Student: The target is a translation elongation factor EFTu/EF1A C-terminal domain-containing protein from a Flavobacteriales bacterium.

Target sequence: MSTSSEIFAQIAFLSTKNGGRSVPFGQGFSPKLVFDSSPCEYFTIFNLSDSDTLFPGDQIKLQLQIKGNPGIHLHKGASFILLEGQRTIGSGTIMDILSEQ

Starting nanobody, numbered sequentially along the chain: QVQLQESGGGLVQAGGSLRLSCAASGSNVSEMRMGWYRQAPGKEREFVAGIDPDGETFYADSVKGRFTISRDNDTVYLQMNSLKPEDTAVYYCAAFGLNTDGPNPIDSYWGQGTQVTVSS

This is the structural model for those sequences.
Amino acid sequence: MSTSSEIFAQIAFLSTKNGGRSVPFGQGFSPKLVFDSSPCEYFTIFNLSDSDTLFPGDQIKLQLQIKGNPGIHLHKGASFILLEGQRTIGSGTIMDILSEQ
Amino acid sequence: QVQLQESGGGLVQAGGSLRLSCAASGSNVSEMRMGWYRQAPGKEREFVAGIDPDGETFYADSVKGRFTISRDNDTVYLQMNSLKPEDTAVYYCAAFGLNTDGPNPIDSYWGQGTQVTVSS
Repeated sequence: MSTSSEIFAQIAFLSTKNGGRSVPFGQGFSPKLVFDSSPCEYFTIFNLSDSDTLFPGDQIKLQLQIKGNPGIHLHKGASFILLEGQRTIGSGTIMDILSEQ
Repeated sequence: QVQLQESGGGLVQAGGSLRLSCAASGSNVSEMRMGWYRQAPGKEREFVAGIDPDGETFYADSVKGRFTISRDNDTVYLQMNSLKPEDTAVYYCAAFGLNTDGPNPIDSYWGQGTQVTVSS
């Protein structure tokens, strides 16, 4: 039974003008992830060092951990959004699945 | 590959103003996100202000309306008005480049810091 997965994803963070965050974000950033194919929310952990910062509007490829068991929704090419509370702050596509636990 | 040098710190009375400068040198600096962070003794480093390559600015709530970030080519400025004792900290300039290849998505560069002390 999987309790977490590591993925490599292409992510586009919404600019502030498009409703995204109003300030940059770094280590400790832990949005929820929702696959386009399911309403379930999953906690995430982004692989960022304590010296790294991302800005609203950035487009980037990065590694993140998804907590829980998404089942069939977790696959290469799956699309998702990122949420902070009720706010959509970005979207992305899975490029590769690095591990499943 | 990118070097950052802060200047303009010092001692100022509450209510006063200071202007910090960050001179950046290196390749691709114009495409980098840049910003100011600060760290007071015994506290975690915190974001103060940022500016992206398109000129969009970002501010921590604690400094909105008092601080203004701006950029002139390879130099980033932080105008600090209406300074308060709680603004006392070491201020760091930082620059962030995005990598499009591989697992290390962000190149992060930091200055050595400049002290700002606000006395009452």

Tutor: All the structures and outcomes here are computed predictions, and none has been tested by experiment.

Student: What does the replacement F96T in the nanobody's CDR3 do?

Tutor: The modelled interaction gets much weaker. F96 lies against the target's loop residues D52, T53 and F55, and with threonine there is no reliable binding pose. A small polar side chain probably cannot fill the space the ring occupies.

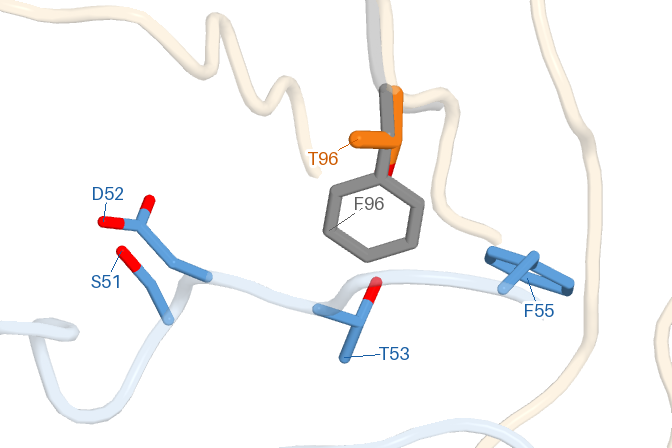
F96T near the target's S51, D52, T53 and F55, with the old side chain gray, the new one orange and target residues blue. Here and below, any dashes link polar atoms that lie close in one sampled model; the description keeps to bonds found in a majority of the models.

Student: And F96L together with P103G, also in CDR3?

Tutor: Again the modelled interaction is far weaker, with no dependable pose. Leucine keeps position 96 hydrophobic but lacks the flat ring, while glycine may loosen the loop at P103, which has no steady target contact. Either could be responsible.

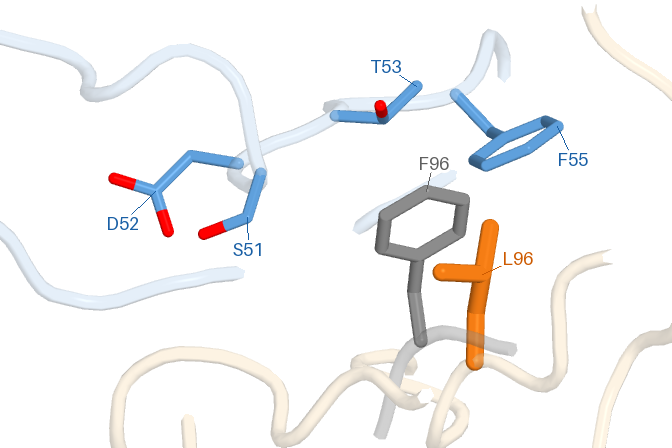
F96L beside the target's D52, T53 and F55.

Student: What about R33L in CDR1?

Tutor: It weakens the modelled interaction greatly. R33 rests on the target's F55 and forms a salt bridge with its D58. The leucine design has no clear placement, perhaps because leucine offers that carboxylate no polar partner.

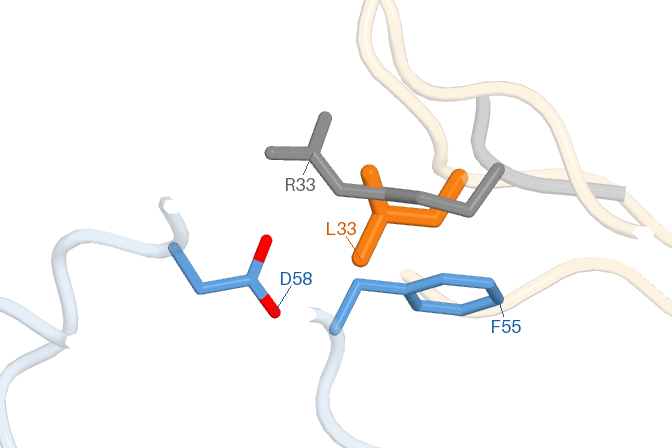
R33L with the target's F55 and D58.

Student: How does P103D fare?

Tutor: The modelled interaction becomes much weaker, and the pose is uncertain. Since P103 makes no lasting contact with the target, the contacts don't explain this. Proline may help shape CDR3.

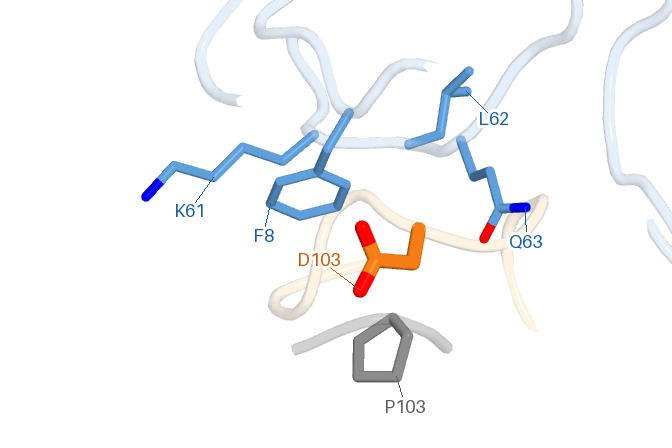
P103D laid onto the earlier design's pose, near the target's F8, K61, L62 and Q63.

Student: Suppose we combine D52F in the nanobody's CDR2 with P105V in CDR3?

Tutor: That design has a far weaker modelled interaction and no convincing pose. The nanobody's D52 only grazes the target's F55, whereas P105 sits against the target's strand residues I60 and L62. Disturbing that fit is a plausible cause, but the new phenylalanine could also interfere.

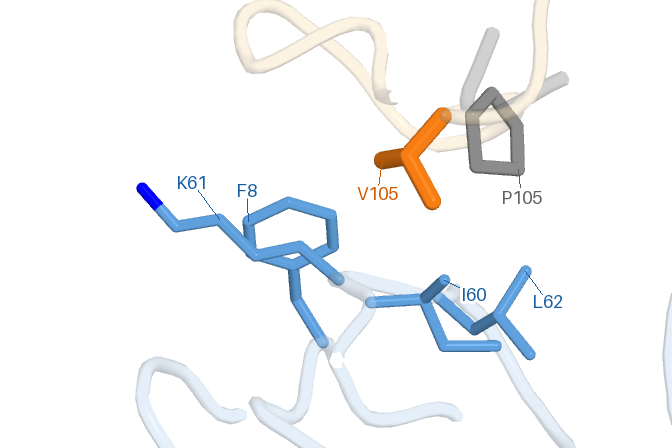
P105V near the target's I60, K61 and L62.

Student: What happens with I106W in CDR3?

Tutor: The modelled interaction weakens sharply. I106 fits against the target's D52 and L54, and with tryptophan the nanobody finds no settled position. The double ring is probably too bulky here.

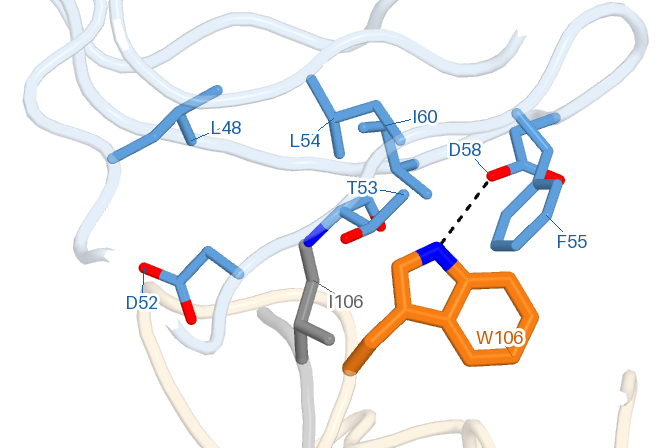
I106W among the target's L48, D52, L54 and I60.

Student: And I51V in CDR2 with P105H?

Tutor: The modelled interaction is weaker, though the drop is less severe. Nanobody position 51 just brushes the target's F55 with either side chain. H105 only skims the target's I60 and K61, where proline packs against I60 and L62. That lost packing is the likelier cause, though the replacements aren't separated.

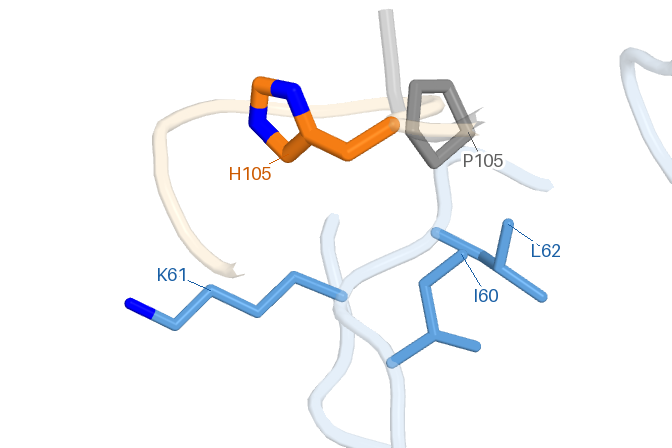
P105H beside the target's I60, K61 and L62.

Student: What about F96H with S108N, both in CDR3?

Tutor: Together they leave the modelled interaction much weaker, without a trustworthy pose. Histidine puts a smaller, more polar ring by the target's T53 and F55. Asparagine may be too long to reproduce the hydrogen bonds from S108 to the target's D52 and S51 backbone. We can't divide the blame.

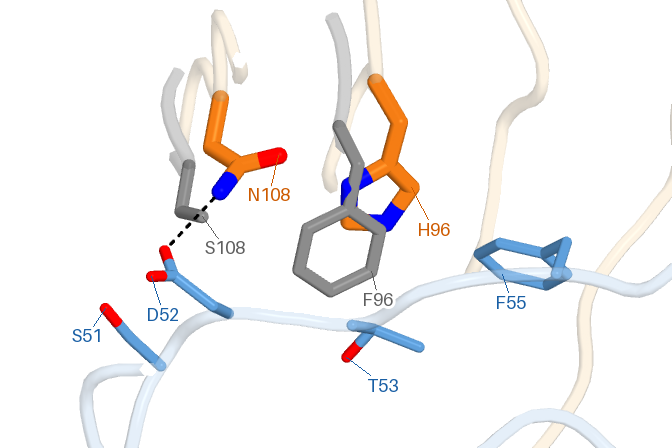
F96H and S108N with the target's S51, D52, T53 and F55.

Student: How does P105G do?

Tutor: It makes the modelled interaction far weaker. Glycine forms a backbone-to-backbone hydrogen bond with the target's K61, but the packing on I60 and L62 disappears. One new bond apparently cannot replace proline's fit and rigidity.

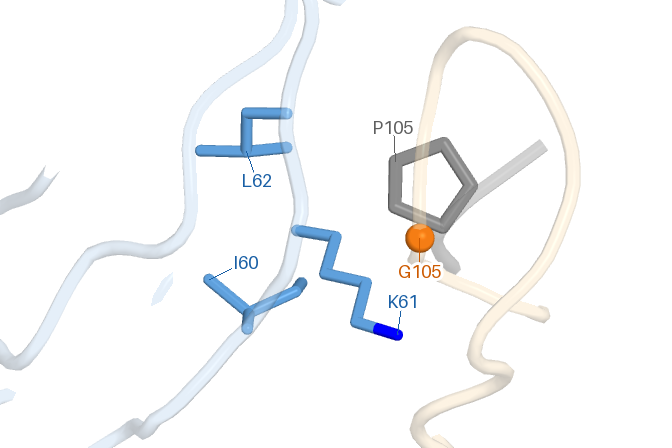
P105G next to the target's I60, K61 and L62.

Student: And P105L?

Tutor: Here too the modelled interaction is much weaker, and no reliable pose emerges. Leucine should suit the target's I60 and L62 chemically, so proline's compact shape or its constraint on the backbone probably matters beyond hydrophobicity.

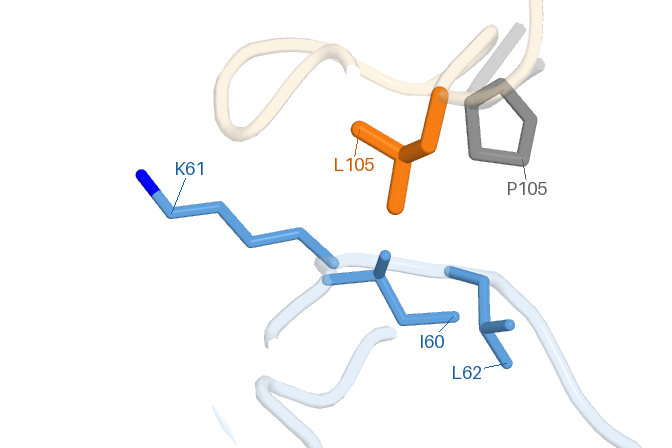
P105L by the target's I60, K61 and L62.

Student: What comes of I51L and F58I, both in CDR2?

Tutor: A much weaker modelled interaction. Nanobody position 51 still hardly meets the target's F55. F58 covers the target's P24, F55 and P56, but isoleucine reaches only P56, perhaps because it branches close to the backbone. Elsewhere, R33 gains packing on the target's D58, and the nanobody's E56 forms a salt bridge with the target's K17. These evidently don't compensate, although I51L may share in the loss.

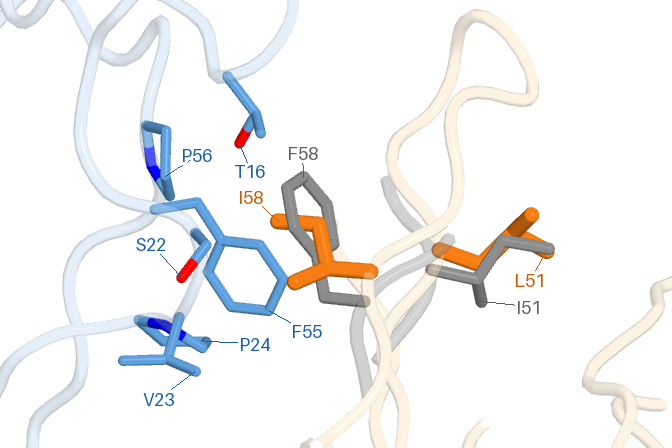
F58I and I51L with the target's V23, P24, F55 and P56.

Student: How about F58L with I106T?

Tutor: The modelled interaction gets stronger, and this design becomes the current lead. L58 keeps the contacts with the target's P24, F55 and P56 and adds V23. T106 still lies against the target's L54, but now hydrogen-bonds to its D52 through both backbone and side chain, and to the T53 backbone. A small hydroxyl-bearing residue seems well suited to this polar loop, though neither replacement can be credited alone.

Student: Does the rest of the interface shift?

Tutor: Yes. The nanobody's R33, E56 and P105 gain packing on the target's D58, K17 and D52, respectively. P105 loses the target's I60, and hydrogen bonds disappear from framework Y37 to the target's T53 and from S108 to its D52.

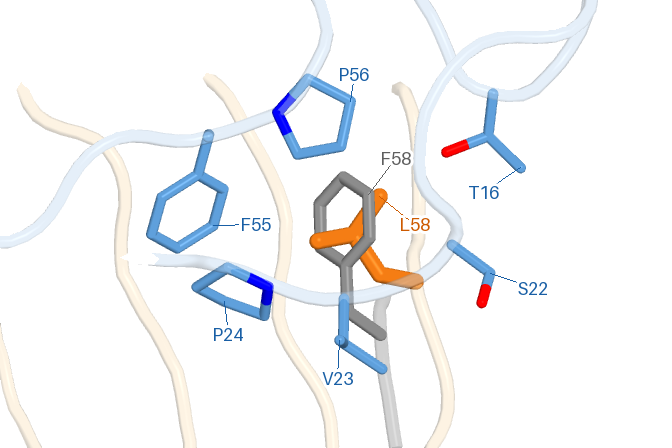
F58L beside the target's V23, P24, F55 and P56.

Student: What does R33N do to the current lead?

Tutor: It strengthens the modelled interaction, so it is carried forward with F58L and I106T as the current lead. Asparagine stays against the target's F55 and trades the salt bridge with D58 for a hydrogen bond. Positive charge is thus not required, and a shorter polar side chain may satisfy D58 with less flexibility to lose.

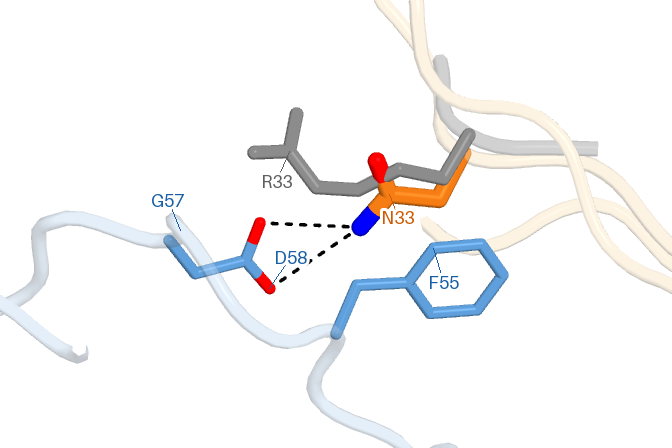
R33N with the target's F55, G57 and D58.

Student: And adding Y59S in CDR2 and L98Y in CDR3?

Tutor: The modelled interaction turns much weaker. Y98 keeps leucine's packing on the target's D58 and I60 and adds a hydrogen bond to D58. Y59 lightly touches the target's S22 and V23, while serine brushes only S22. These contacts don't account for so large a drop. Crowding at 98 and lost support for CDR2 are both possible.

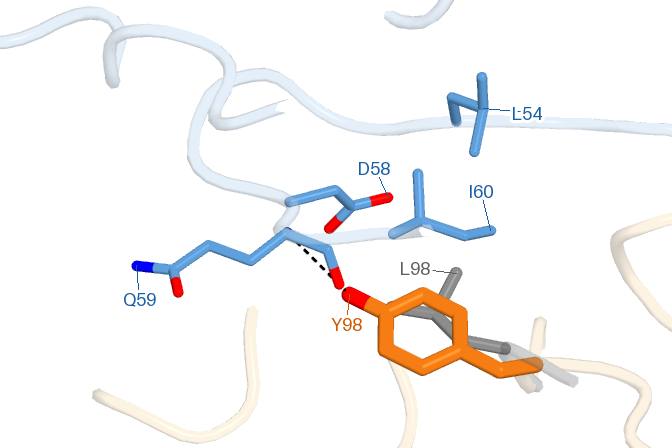
L98Y near the target's L54, D58, Q59 and I60.

Student: What about N33Y?

Tutor: Compared with the current lead, the modelled interaction is far weaker, with no clear pose. Tyrosine can donate a hydrogen bond, but its rigid ring probably can't fit against the target's F55 while reaching D58 as asparagine does.

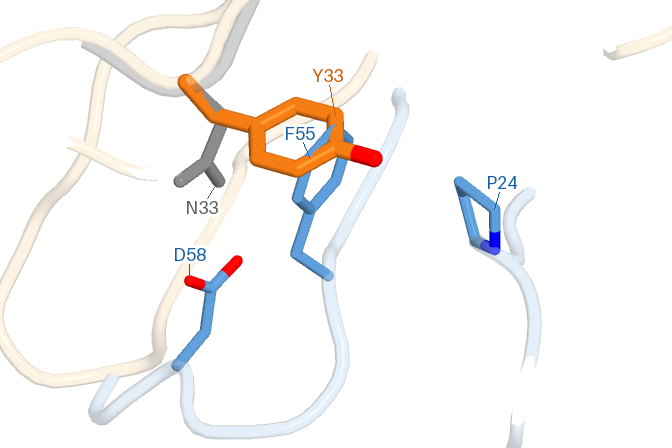
N33Y laid onto the earlier design's pose, near the target's P24, F55 and D58.

Student: And N33P?

Tutor: This also greatly weakens the modelled interaction and leaves the pose unresolved. Proline cannot donate asparagine's hydrogen bond to the target's D58, and it may distort CDR1 beside the target's F55.

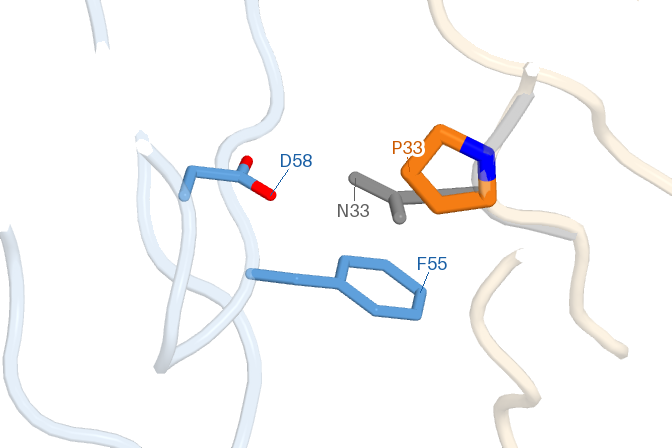
N33P laid onto the earlier design's pose, by the target's F55 and D58.

Student: How do F96D and T106E fare together?

Tutor: The modelled interaction gets much weaker, with no credible placement. The pair removes the ring lying on the target's T53 and F55 and the hydroxyl that bonds to that loop. Both new side chains are negative and may repel the target's D52, though their separate effects are unknown.

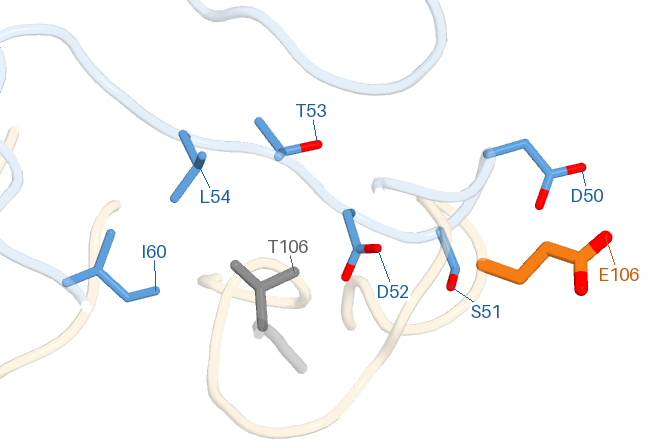
T106E laid onto the earlier design's pose, near the target's D50, D52, T53 and L54.

Student: What happens with L58S?

Tutor: It yields a far weaker modelled interaction. Serine hydrogen-bonds to the backbone of the target's S22 but gives up leucine's packing on P24, F55 and P56. That nonpolar patch appears to need covering.

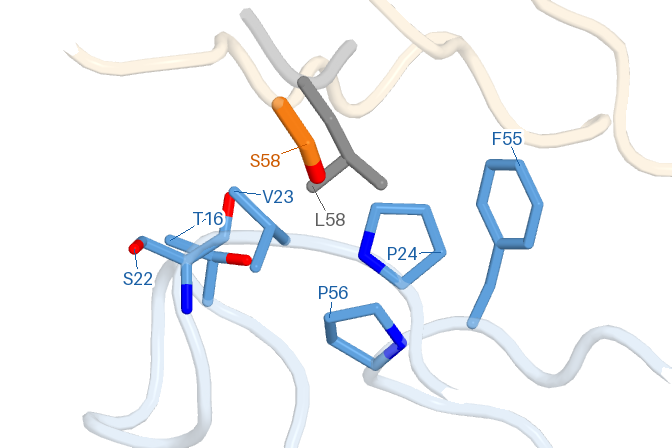
L58S with the target's S22, P24, F55 and P56.

Student: Which design is best overall?

Tutor: The one carrying R33N, F58L and I106T. Its modelled interaction is much stronger than the starting nanobody's, and its interface is predicted with confidence.

Final sequence: QVQLQESGGGLVQAGGSLRLSCAASGSNVSEMNMGWYRQAPGKEREFVAGIDPDGETLYADSVKGRFTISRDNDTVYLQMNSLKPEDTAVYYCAAFGLNTDGPNPTDSYWGQGTQVTVSS

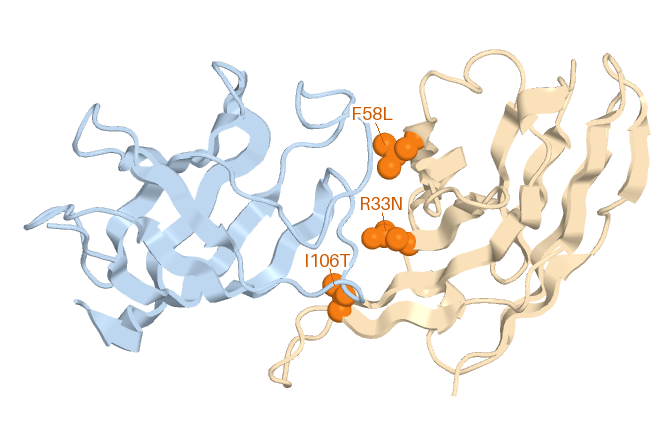
The whole final complex, with the target pale blue, the nanobody pale orange and the side chains that differ from the start as orange spheres.

Student: So what does this target want from a binder?

Tutor: The predictions favor nonpolar cover around the target's F55, with compact polar partners nearby. On the nanobody, that means phenylalanine at 96 against the target's T53 and F55, and leucine at 58 across its P24, F55 and P56. Framework F47 covers the target's V23 and P24, and L98 meets its D58 and I60. Proline is favored at 105, where it ends up against the target's L48, D52 and L62, and probably at 103 for loop shape.

For polar contacts, they favor asparagine at 33 for the target's D58, threonine at 106 for its D52 and T53 backbone, and serine at 108 for its S51 backbone. The nanobody's E56 adds a salt bridge to the target's K17.

They disfavor large rings at 33 and 106, side chains at 33 that cannot hydrogen-bond, and replacing either of those prolines or F96. Acidic residues facing the target's D52 look risky too, as does giving up packing at 58 or 105 for a single hydrogen bond.